This site on the PKD domain-containing protein mixes greasy and acidic chemistry. A helical stretch displays isoleucine, valine, leucine and phenylalanine among glutamates and an aspartate, with another glutamate on a nearby loop. A binder has to cover the nonpolar side chains while leaving each carboxylate either water or a polar partner.

The target sequence is: MKLLKLILPMAFIGLSSCGKTEESIVDCLGESFLTNVEHSASAENVKTINFTVGHSGEQQLNNSIKWNFGDGAQQTVTGKSANHTYAQAGVYNAIATVTTSGGCTFDVKETVNVQ

We start from this helical minibinder of 94 residues: PLIIIYIIYILTKLIVKILKALGPSKKTIKKVIYKNIKIAIRIIKAEVKKEVEKEEKKGGKENEKEKEKKIVKKVKKILKSIKPTFQKLFKLAA

The two are predicted to dock like this:
């Protein structure tokens, strides 16, 4: 089909040198949009919170995730889960800094009410 | 702009239902959902860009890098508000 042959030139045009494209920005916004953090309190200690990163995007999450737990503590964990014990009850904003195989870096915030 | 995003959501939902009936893999269906989410992001970014540019007519002109950061920041806020609705599409595909 000759019409299908006309679609191939679009890929040929895309190499004109420019580094960043609108598509790269859109891809990273999409990956961030499809990444979330969930939390749950430990059954043994209500001040111990288990955080889990969920990802529905097309790219792969890098295995290392940096956490800021909102109380001054920071931790880099391997995997999608982190465990943190807060010293005081209160409302904290935990932030996971995630990177992806496509070179995206973004923060995901999860607000937690520690009892 | 919300009307267009809602139309994109409804069309994607319909497409997912059709694809589930035809038997493509869950991976293929999720890829279709991801592509439609990117279309919604492009539309939102274009609308926010128009809004930011109207603000510049009243004041001084920002450089392109500062304008782009402002646009992306505003787009992220809009995306956060619609995120739960669009994530239902991935549950539908499962």

Every structure and binding outcome described here comes from computation, not from experiment. Each mutant makes replacements in the reference, meaning the best binder so far, and is compared with it.

## Mutant 1: two lysines on helix 2

Replacing Lys38 with Leu and Lys45 with Tyr improves predicted binding. Lys38 forms salt bridges to target Glu23 and Asp27, whereas the leucine only grazes the surface. Lys45 pairs with target Glu22, while the tyrosine lies across Glu22, Ile25 and Val26, and binder Lys49 takes over the salt bridge. Broader nonpolar coverage plausibly outweighs the lost charge pairs, though neither replacement is tested alone. Both enter the reference.

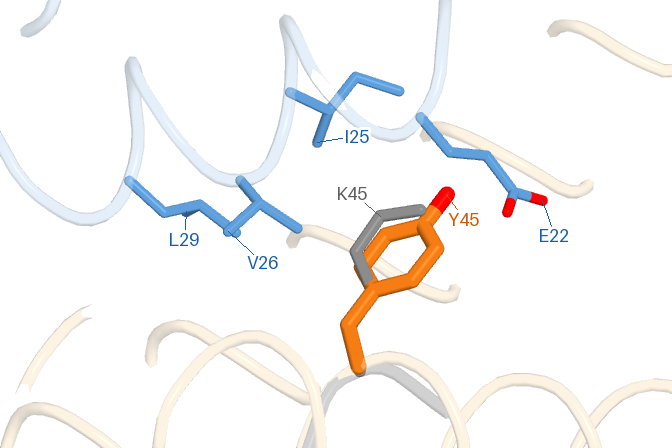
Lys45 to Tyr, with the old binder overlaid on the new pose, shows the old side chain in gray, the new in orange, and target Glu22, Ile25, Val26 and Leu29 in blue. The close-ups each come from a single predicted structure, whose polar contacts are dashed; the text follows the consensus of the predictions, so the two can differ.

## Mutant 2: an amide and a hydroxyl

If we introduce Ile15 to Gln and Phe90 to Tyr, we see tighter modelled binding. Position 15 has no stable target contact in either form, and both rings at 90 rest against target Leu34 and Ser56. A hydroxyl may suit this partly polar spot, but the unchanged contacts do not explain the gain. Both replacements are carried forward.

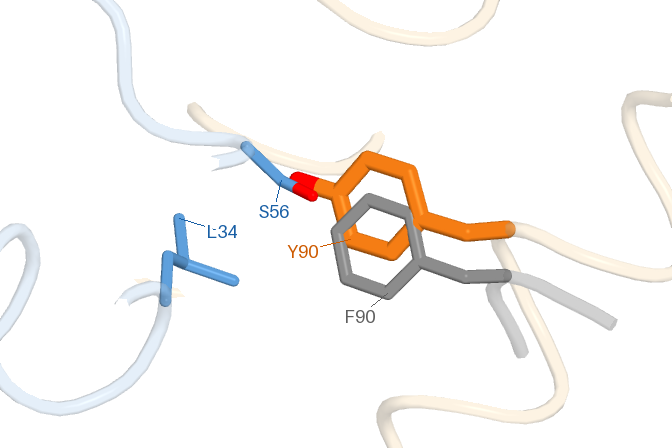
Phe90 to Tyr is shown beside target Leu34 and Ser56.

## Mutant 3: positions 31 and 42

Lys31 to Arg with Arg42 to Ile is predicted to be an affinity-reducing change. Arg31 turns a glancing contact with target Glu58 into a salt bridge. Ile42 exchanges the bridge to target Glu23 for packing against Leu15 and Val26. Binder Lys80 also comes near target Lys109, a possible source of repulsion, but no single cause is established. The reference stands.

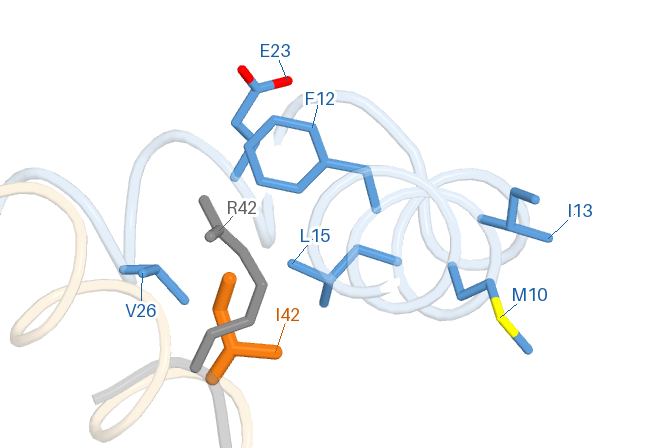
Arg42 to Ile is shown with target residues including Leu15, Glu23 and Val26.

## Mutant 4: redistributing aromatic rings

The mutant with Lys31 to Asn, Lys49 to Tyr, Leu79 to Phe and Tyr90 to Asn loses much of its predicted affinity. Asn31 and Tyr49 find no lasting partner, so position 49 no longer pairs with target Glu22. Phe79 reaches target Leu29 as well as Phe33, but Asn90 leaves Leu34 and Ser56, and the binder shifts on the target. The new packing apparently cannot repay these losses, and nothing is kept.

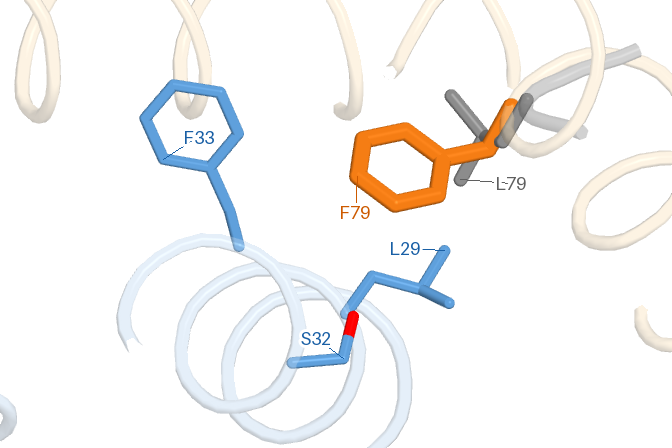
Leu79 to Phe appears near target Leu29, Ser32 and Phe33, with the old binder overlaid on the new pose.

## Mutant 5: two tyrosines and two charges

Together, Tyr34 to His, Tyr45 to Glu, Lys49 to Arg and Glu68 to Asp sharply reduce computed binding. Tyr34 hydrogen-bonds to target Glu31 and lies against Leu34, Gly57 and Glu58, whereas histidine retains only Leu34. Glu45 loses target Ile25 and puts a negative charge beside Glu22. Arg49 and Asp68 keep their partners, which makes the tyrosine replacements the likelier causes. We keep the reference.

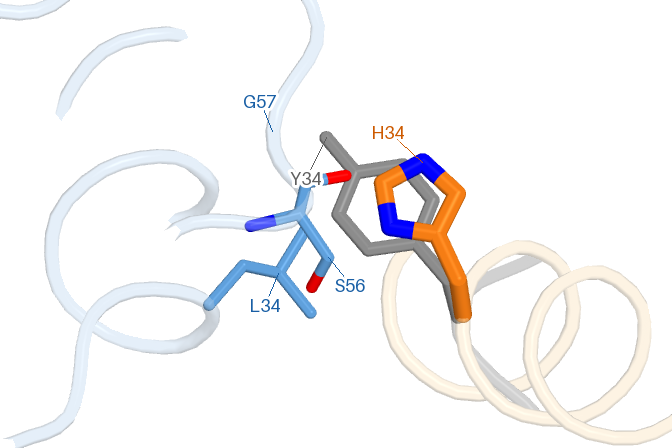
Tyr34 to His appears near target Leu34, Ser56 and Gly57, with the old binder overlaid on the new pose.

## Mutant 6: mainly helix 3

If we introduce Lys31 to Ile, Leu79 to Val, Phe86 to His and Tyr90 to Met, we see far looser predicted binding. The mutant cannot be placed reliably on the target, so only the old contacts can guide us. Leu79 and Phe86 both meet target Phe33, and Tyr90 covers Leu34. Shrinking or reshaping all three probably undermines this hydrophobic patch. The mutant is set aside.

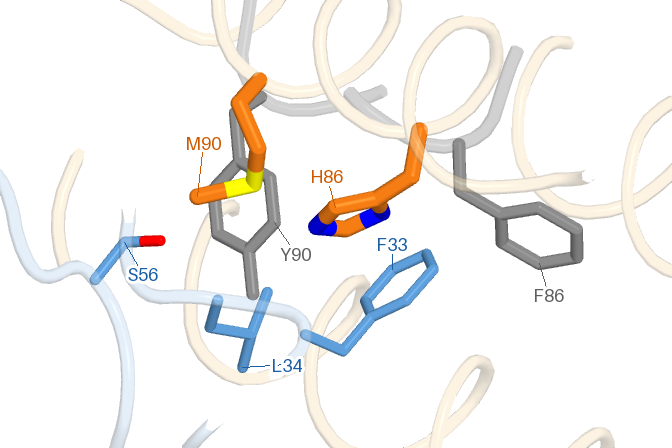
Phe86 to His and Tyr90 to Met are shown with target Phe33, Leu34 and Ser56.

## Mutant 7: a proline and three polar residues

The combination of Tyr34 to Pro, Ile41 to Asn, Tyr45 to Asn and Tyr90 to His is strongly affinity-reducing in the model. No trustworthy complex emerges. In the reference, Ile41 covers target Val26 and Leu29, and Tyr45 covers Ile25 and Val26, surfaces poorly matched to asparagine. Proline cannot supply the hydrogen bond to target Glu31 and may also distort helix 2. None of these is retained.

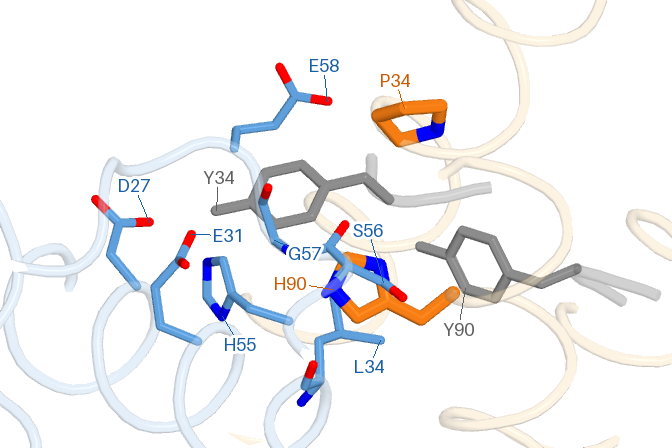
Tyr90 to His and Tyr34 to Pro are overlaid on the reference pose near target Glu31, Leu34, Ser56 and Glu58.

## Mutant 8: four uncharged replacements

The mutant with Val32 to Asn, Arg42 to Thr, Glu56 to Met and Gln87 to Met gains predicted affinity. Binder positions 32 and 56 make no persistent target contact before or after. Thr42 gives up the salt bridge to target Glu23 and merely brushes Val26, so that bridge appears dispensable. Gln87 only skims target Asn36, whereas methionine settles against Leu34. This added nonpolar contact is a reasonable explanation, though it is not isolated. All four replacements join the reference.

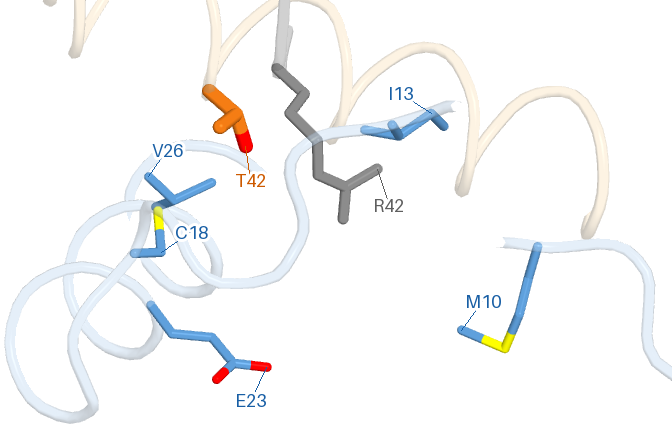
Arg42 to Thr is shown with target residues including Cys18, Glu23 and Val26.

## Mutant 9: both ends of the interface

Ile37 to Met, Lys49 to Ala, Glu68 to Asp and Met87 to Arg together greatly reduce expected binding. The mutant's placement is uncertain. In the reference, these residues meet target Phe33, Glu22, Ile25 and Leu34, respectively. Alanine cannot form a salt bridge, and arginine brings charge to a nonpolar contact, so either could contribute. The reference is unchanged.

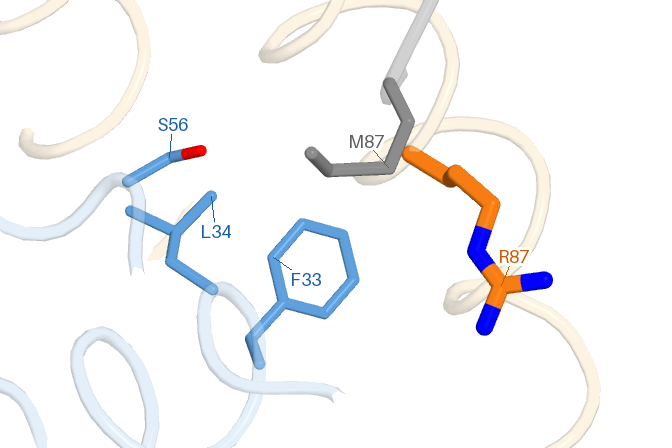
Met87 to Arg is overlaid on the reference pose beside target Phe33, Leu34 and Ser56.

## Mutant 10: size and branching

If we introduce Tyr34 to Leu, Ile41 to Val, Glu68 to Asn and Leu79 to Ile, we see much looser modelled binding. There is no dependable bound structure. Leucine cannot hydrogen-bond to target Glu31, and the other replacements shorten or reshape side chains resting on target Ile25, Val26, Leu29 and Phe33. Fit may matter here as much as hydrophobicity. We discard the mutant.

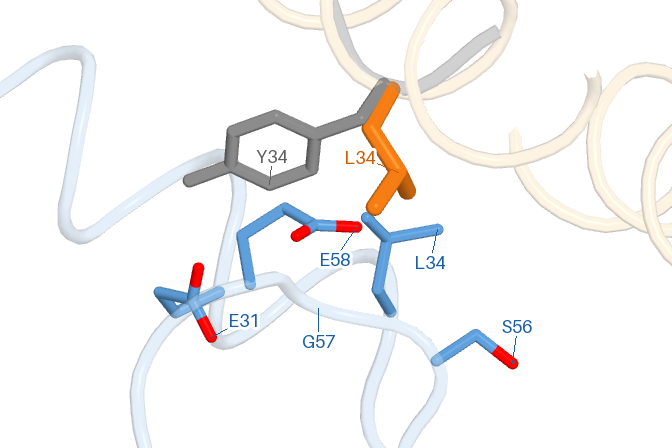
Tyr34 to Leu is overlaid on the reference pose near target Glu31, Leu34, Gly57 and Glu58.

## Mutant 11: positions 38 and 83

Leu38 to Tyr with Lys83 to Gln is computed to be a strongly affinity-reducing change. Tyr38 packs against target Val26, which leucine only grazes. Lys83 hydrogen-bonds to the backbone of target Phe33 and Thr35, while glutamine keeps its hold on Phe33 alone. Binder Ile41 and Met87 also gain contact with Phe33, so extra contacts are no guarantee of improvement. The lost hydrogen bond or the bulk at 38 may be responsible. Neither replacement is kept.

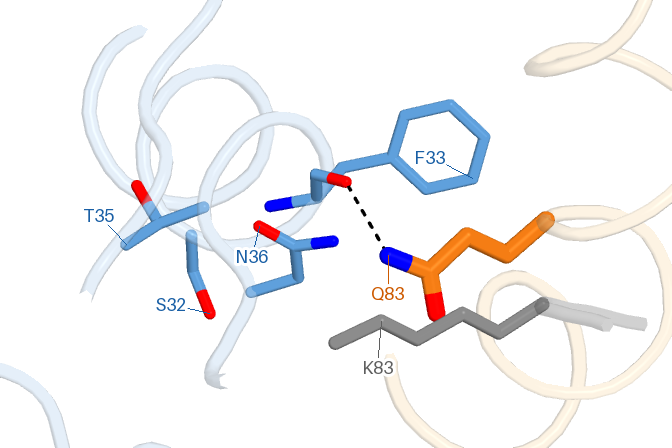
Lys83 to Gln is shown with target Ser32, Phe33, Thr35 and Asn36.

## Mutant 12: helix 1 and the middle of helix 2

The mutant with Lys17 to Ile, Leu38 to Lys, Ile41 to Val and Thr42 to Ile loses a great deal of predicted affinity. Contacts at 17 and 42 are unchanged, and Lys38 restores a salt bridge to target Asp27. However, Val41, one carbon smaller than isoleucine, scarcely reaches target Val26 and Leu29, and binder Met87 moves from Leu34 to Phe33. The charge pair seems a poor exchange for that packing, and the reference stays.

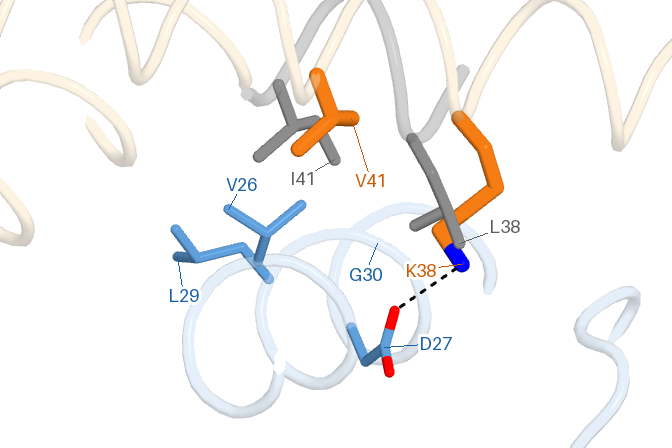
Ile41 to Val and Leu38 to Lys are shown with target Val26, Asp27, Leu29 and Gly30.

## Mutant 13: positions 34 and 42

Tyr34 to Lys and Thr42 to Val together reduce predicted binding. Lys34 loses the hydrogen bond to target Glu31, but pairs with Glu58 and bonds to the Ser56 backbone. Val42 contacts target Ala11 and Leu15. Meanwhile, binder Ile41 and Met87 leave target Val26 and Leu34, respectively, for Phe33. The new polar contacts may explain why this loss is milder than in the other mutants lacking Tyr34. We keep the reference.

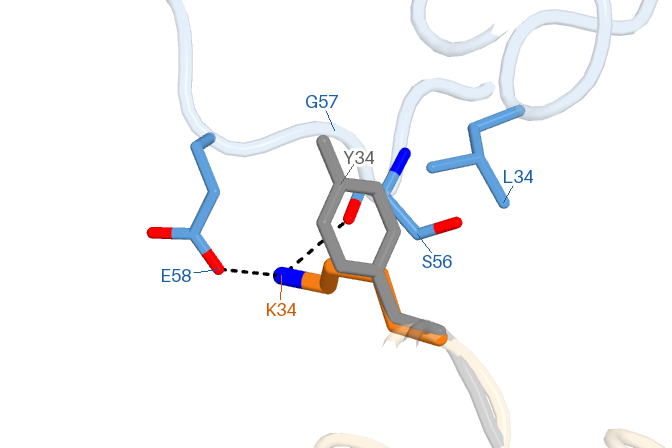
Tyr34 to Lys appears near target Leu34, Ser56, Gly57 and Glu58, with the old binder overlaid on the new pose.

## Mutant 14: two isoleucines

If we introduce Leu11 to Ile and Lys76 to Ile, we see far looser computed binding. The model finds no convincing arrangement of the pair. Leu11 has no stable target contact, while Lys76 leans on target Leu29, presumably through its methylene chain. A branched side chain may fit poorly there, or the replacement at 11 may disturb the binder's own fold. Both are dropped.

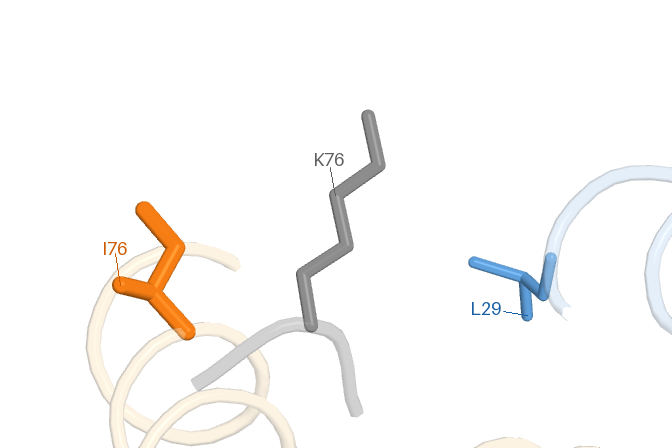
Lys76 to Ile is overlaid on the reference pose beside target Leu29.

## Mutant 15: positions 38 and 76

Leu38 to Phe with Lys76 to Met is predicted to be heavily affinity-reducing. Again the bound geometry is unresolved. Leu38 sits lightly over target Val26, Asp27 and Gly30, where a ring may be too bulky. Methionine is unbranched like lysine, so any harm at 76 could reflect the missing charge, though the contacts cannot settle this. The reference remains.

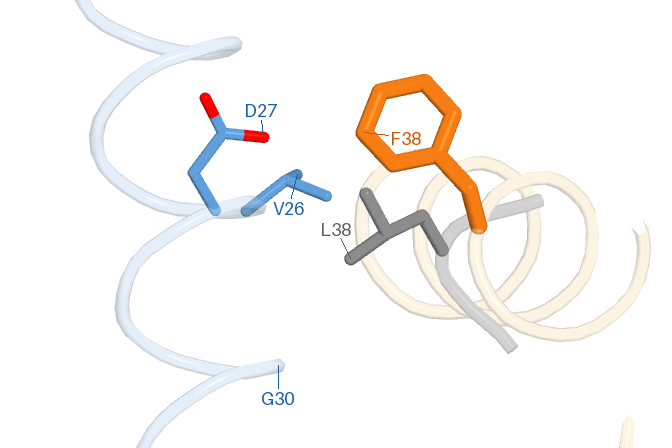
Leu38 to Phe is overlaid on the reference pose near target Val26, Asp27 and Gly30.

## Mutant 16: two lysines on helix 3

The mutant with Lys76 to Glu and Lys83 to Val loses much of its modelled affinity. The new residues still meet target Leu29 and Phe33, respectively, but valine cannot make the hydrogen bonds to the target backbone, and binder Met87 loses Leu34. Those missing bonds are a likely cause, and a negative charge facing an acidic site may add to the cost. Neither replacement is adopted.

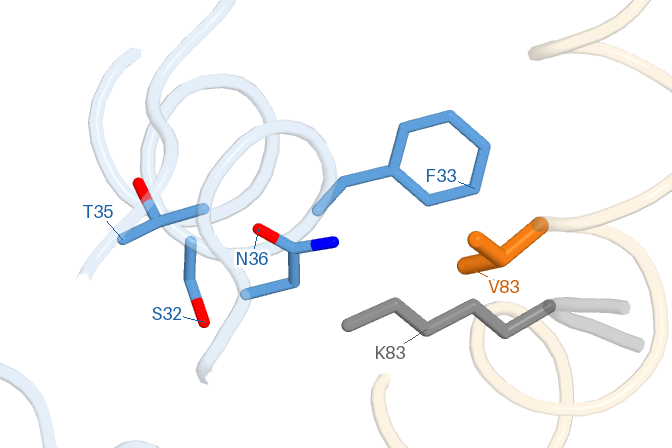
Lys83 to Val is shown with target Ser32, Phe33, Thr35 and Asn36.

## Mutant 17: positions 37 and 68

With Ile37 to Phe and Glu68 to Gln, the predicted interaction loses considerable strength against the reference. Both positions keep their target partners, Phe33 and Ile25, yet the binder shifts. Its Tyr34 gains contacts with target Gly30 and the Glu31 backbone but leaves Gly57, while its Leu79 loses Leu29 and its Ile82 loses Phe33. The larger ring at 37 may push its neighbours out of place. This mutant is not kept.

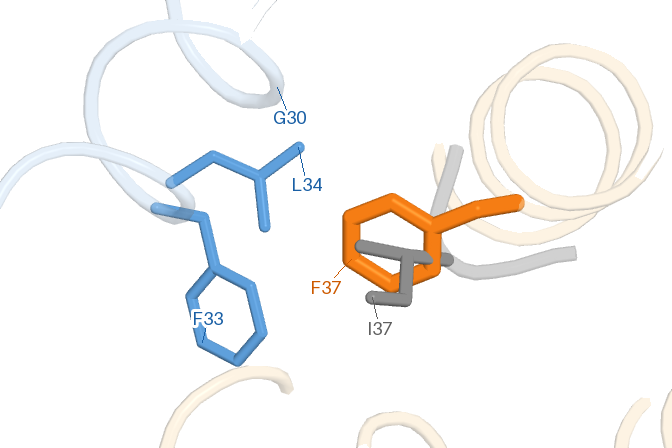
Ile37 to Phe is shown with target Gly30, Phe33 and Leu34.

## What the target wants

The best design is mutant 8, whose predicted binding is far better than that of the starting binder and whose interface is modelled with confidence. It carries Ile15 to Gln, Val32 to Asn, Lys38 to Leu, Arg42 to Thr, Lys45 to Tyr, Glu56 to Met, Gln87 to Met and Phe90 to Tyr.

Its sequence is: PLIIIYIIYILTKLQVKILKALGPSKKTIKKNIYKNILIAITIIYAEVKKEVEKEMKKGGKENEKEKEKKIVKKVKKILKSIKPTFMKLYKLAA

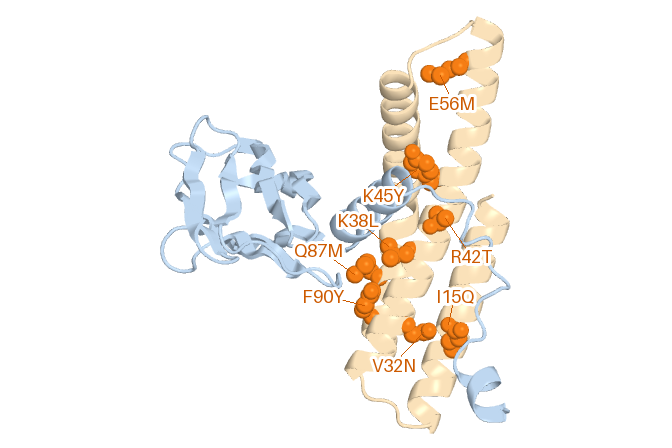
The final complex shows the target in pale blue and the binder in pale orange, with side chains that differ from the start as orange spheres.

The predictions favor a closely fitted nonpolar face on binder helices 2 and 3. Ile37, Leu79, Ile82 and Phe86 surround target Phe33, and Ile41 spans target Val26 and Leu29. Tyr45 lays a ring over target Ile25 and Val26, while Met87 and Tyr90 cover target Leu34.

Around that face, they favor side chains that both pack and carry a polar group: Tyr34 bonding to target Glu31, Lys83 reaching the target backbone at Phe33 and Thr35, and Lys49 pairing with target Glu22. Binder Glu68 and Lys76 rest on target Ile25 and Leu29. Salt bridges to target Glu23 and Asp27 appear optional.

They disfavor rings at binder positions 37 and 38, smaller residues at 41, nonpolar branched residues at 42, an acid at 45, and the loss of Tyr34, Lys76, Lys83 or the ring at 90. Because every mutant combines replacements, each of these preferences remains an inference.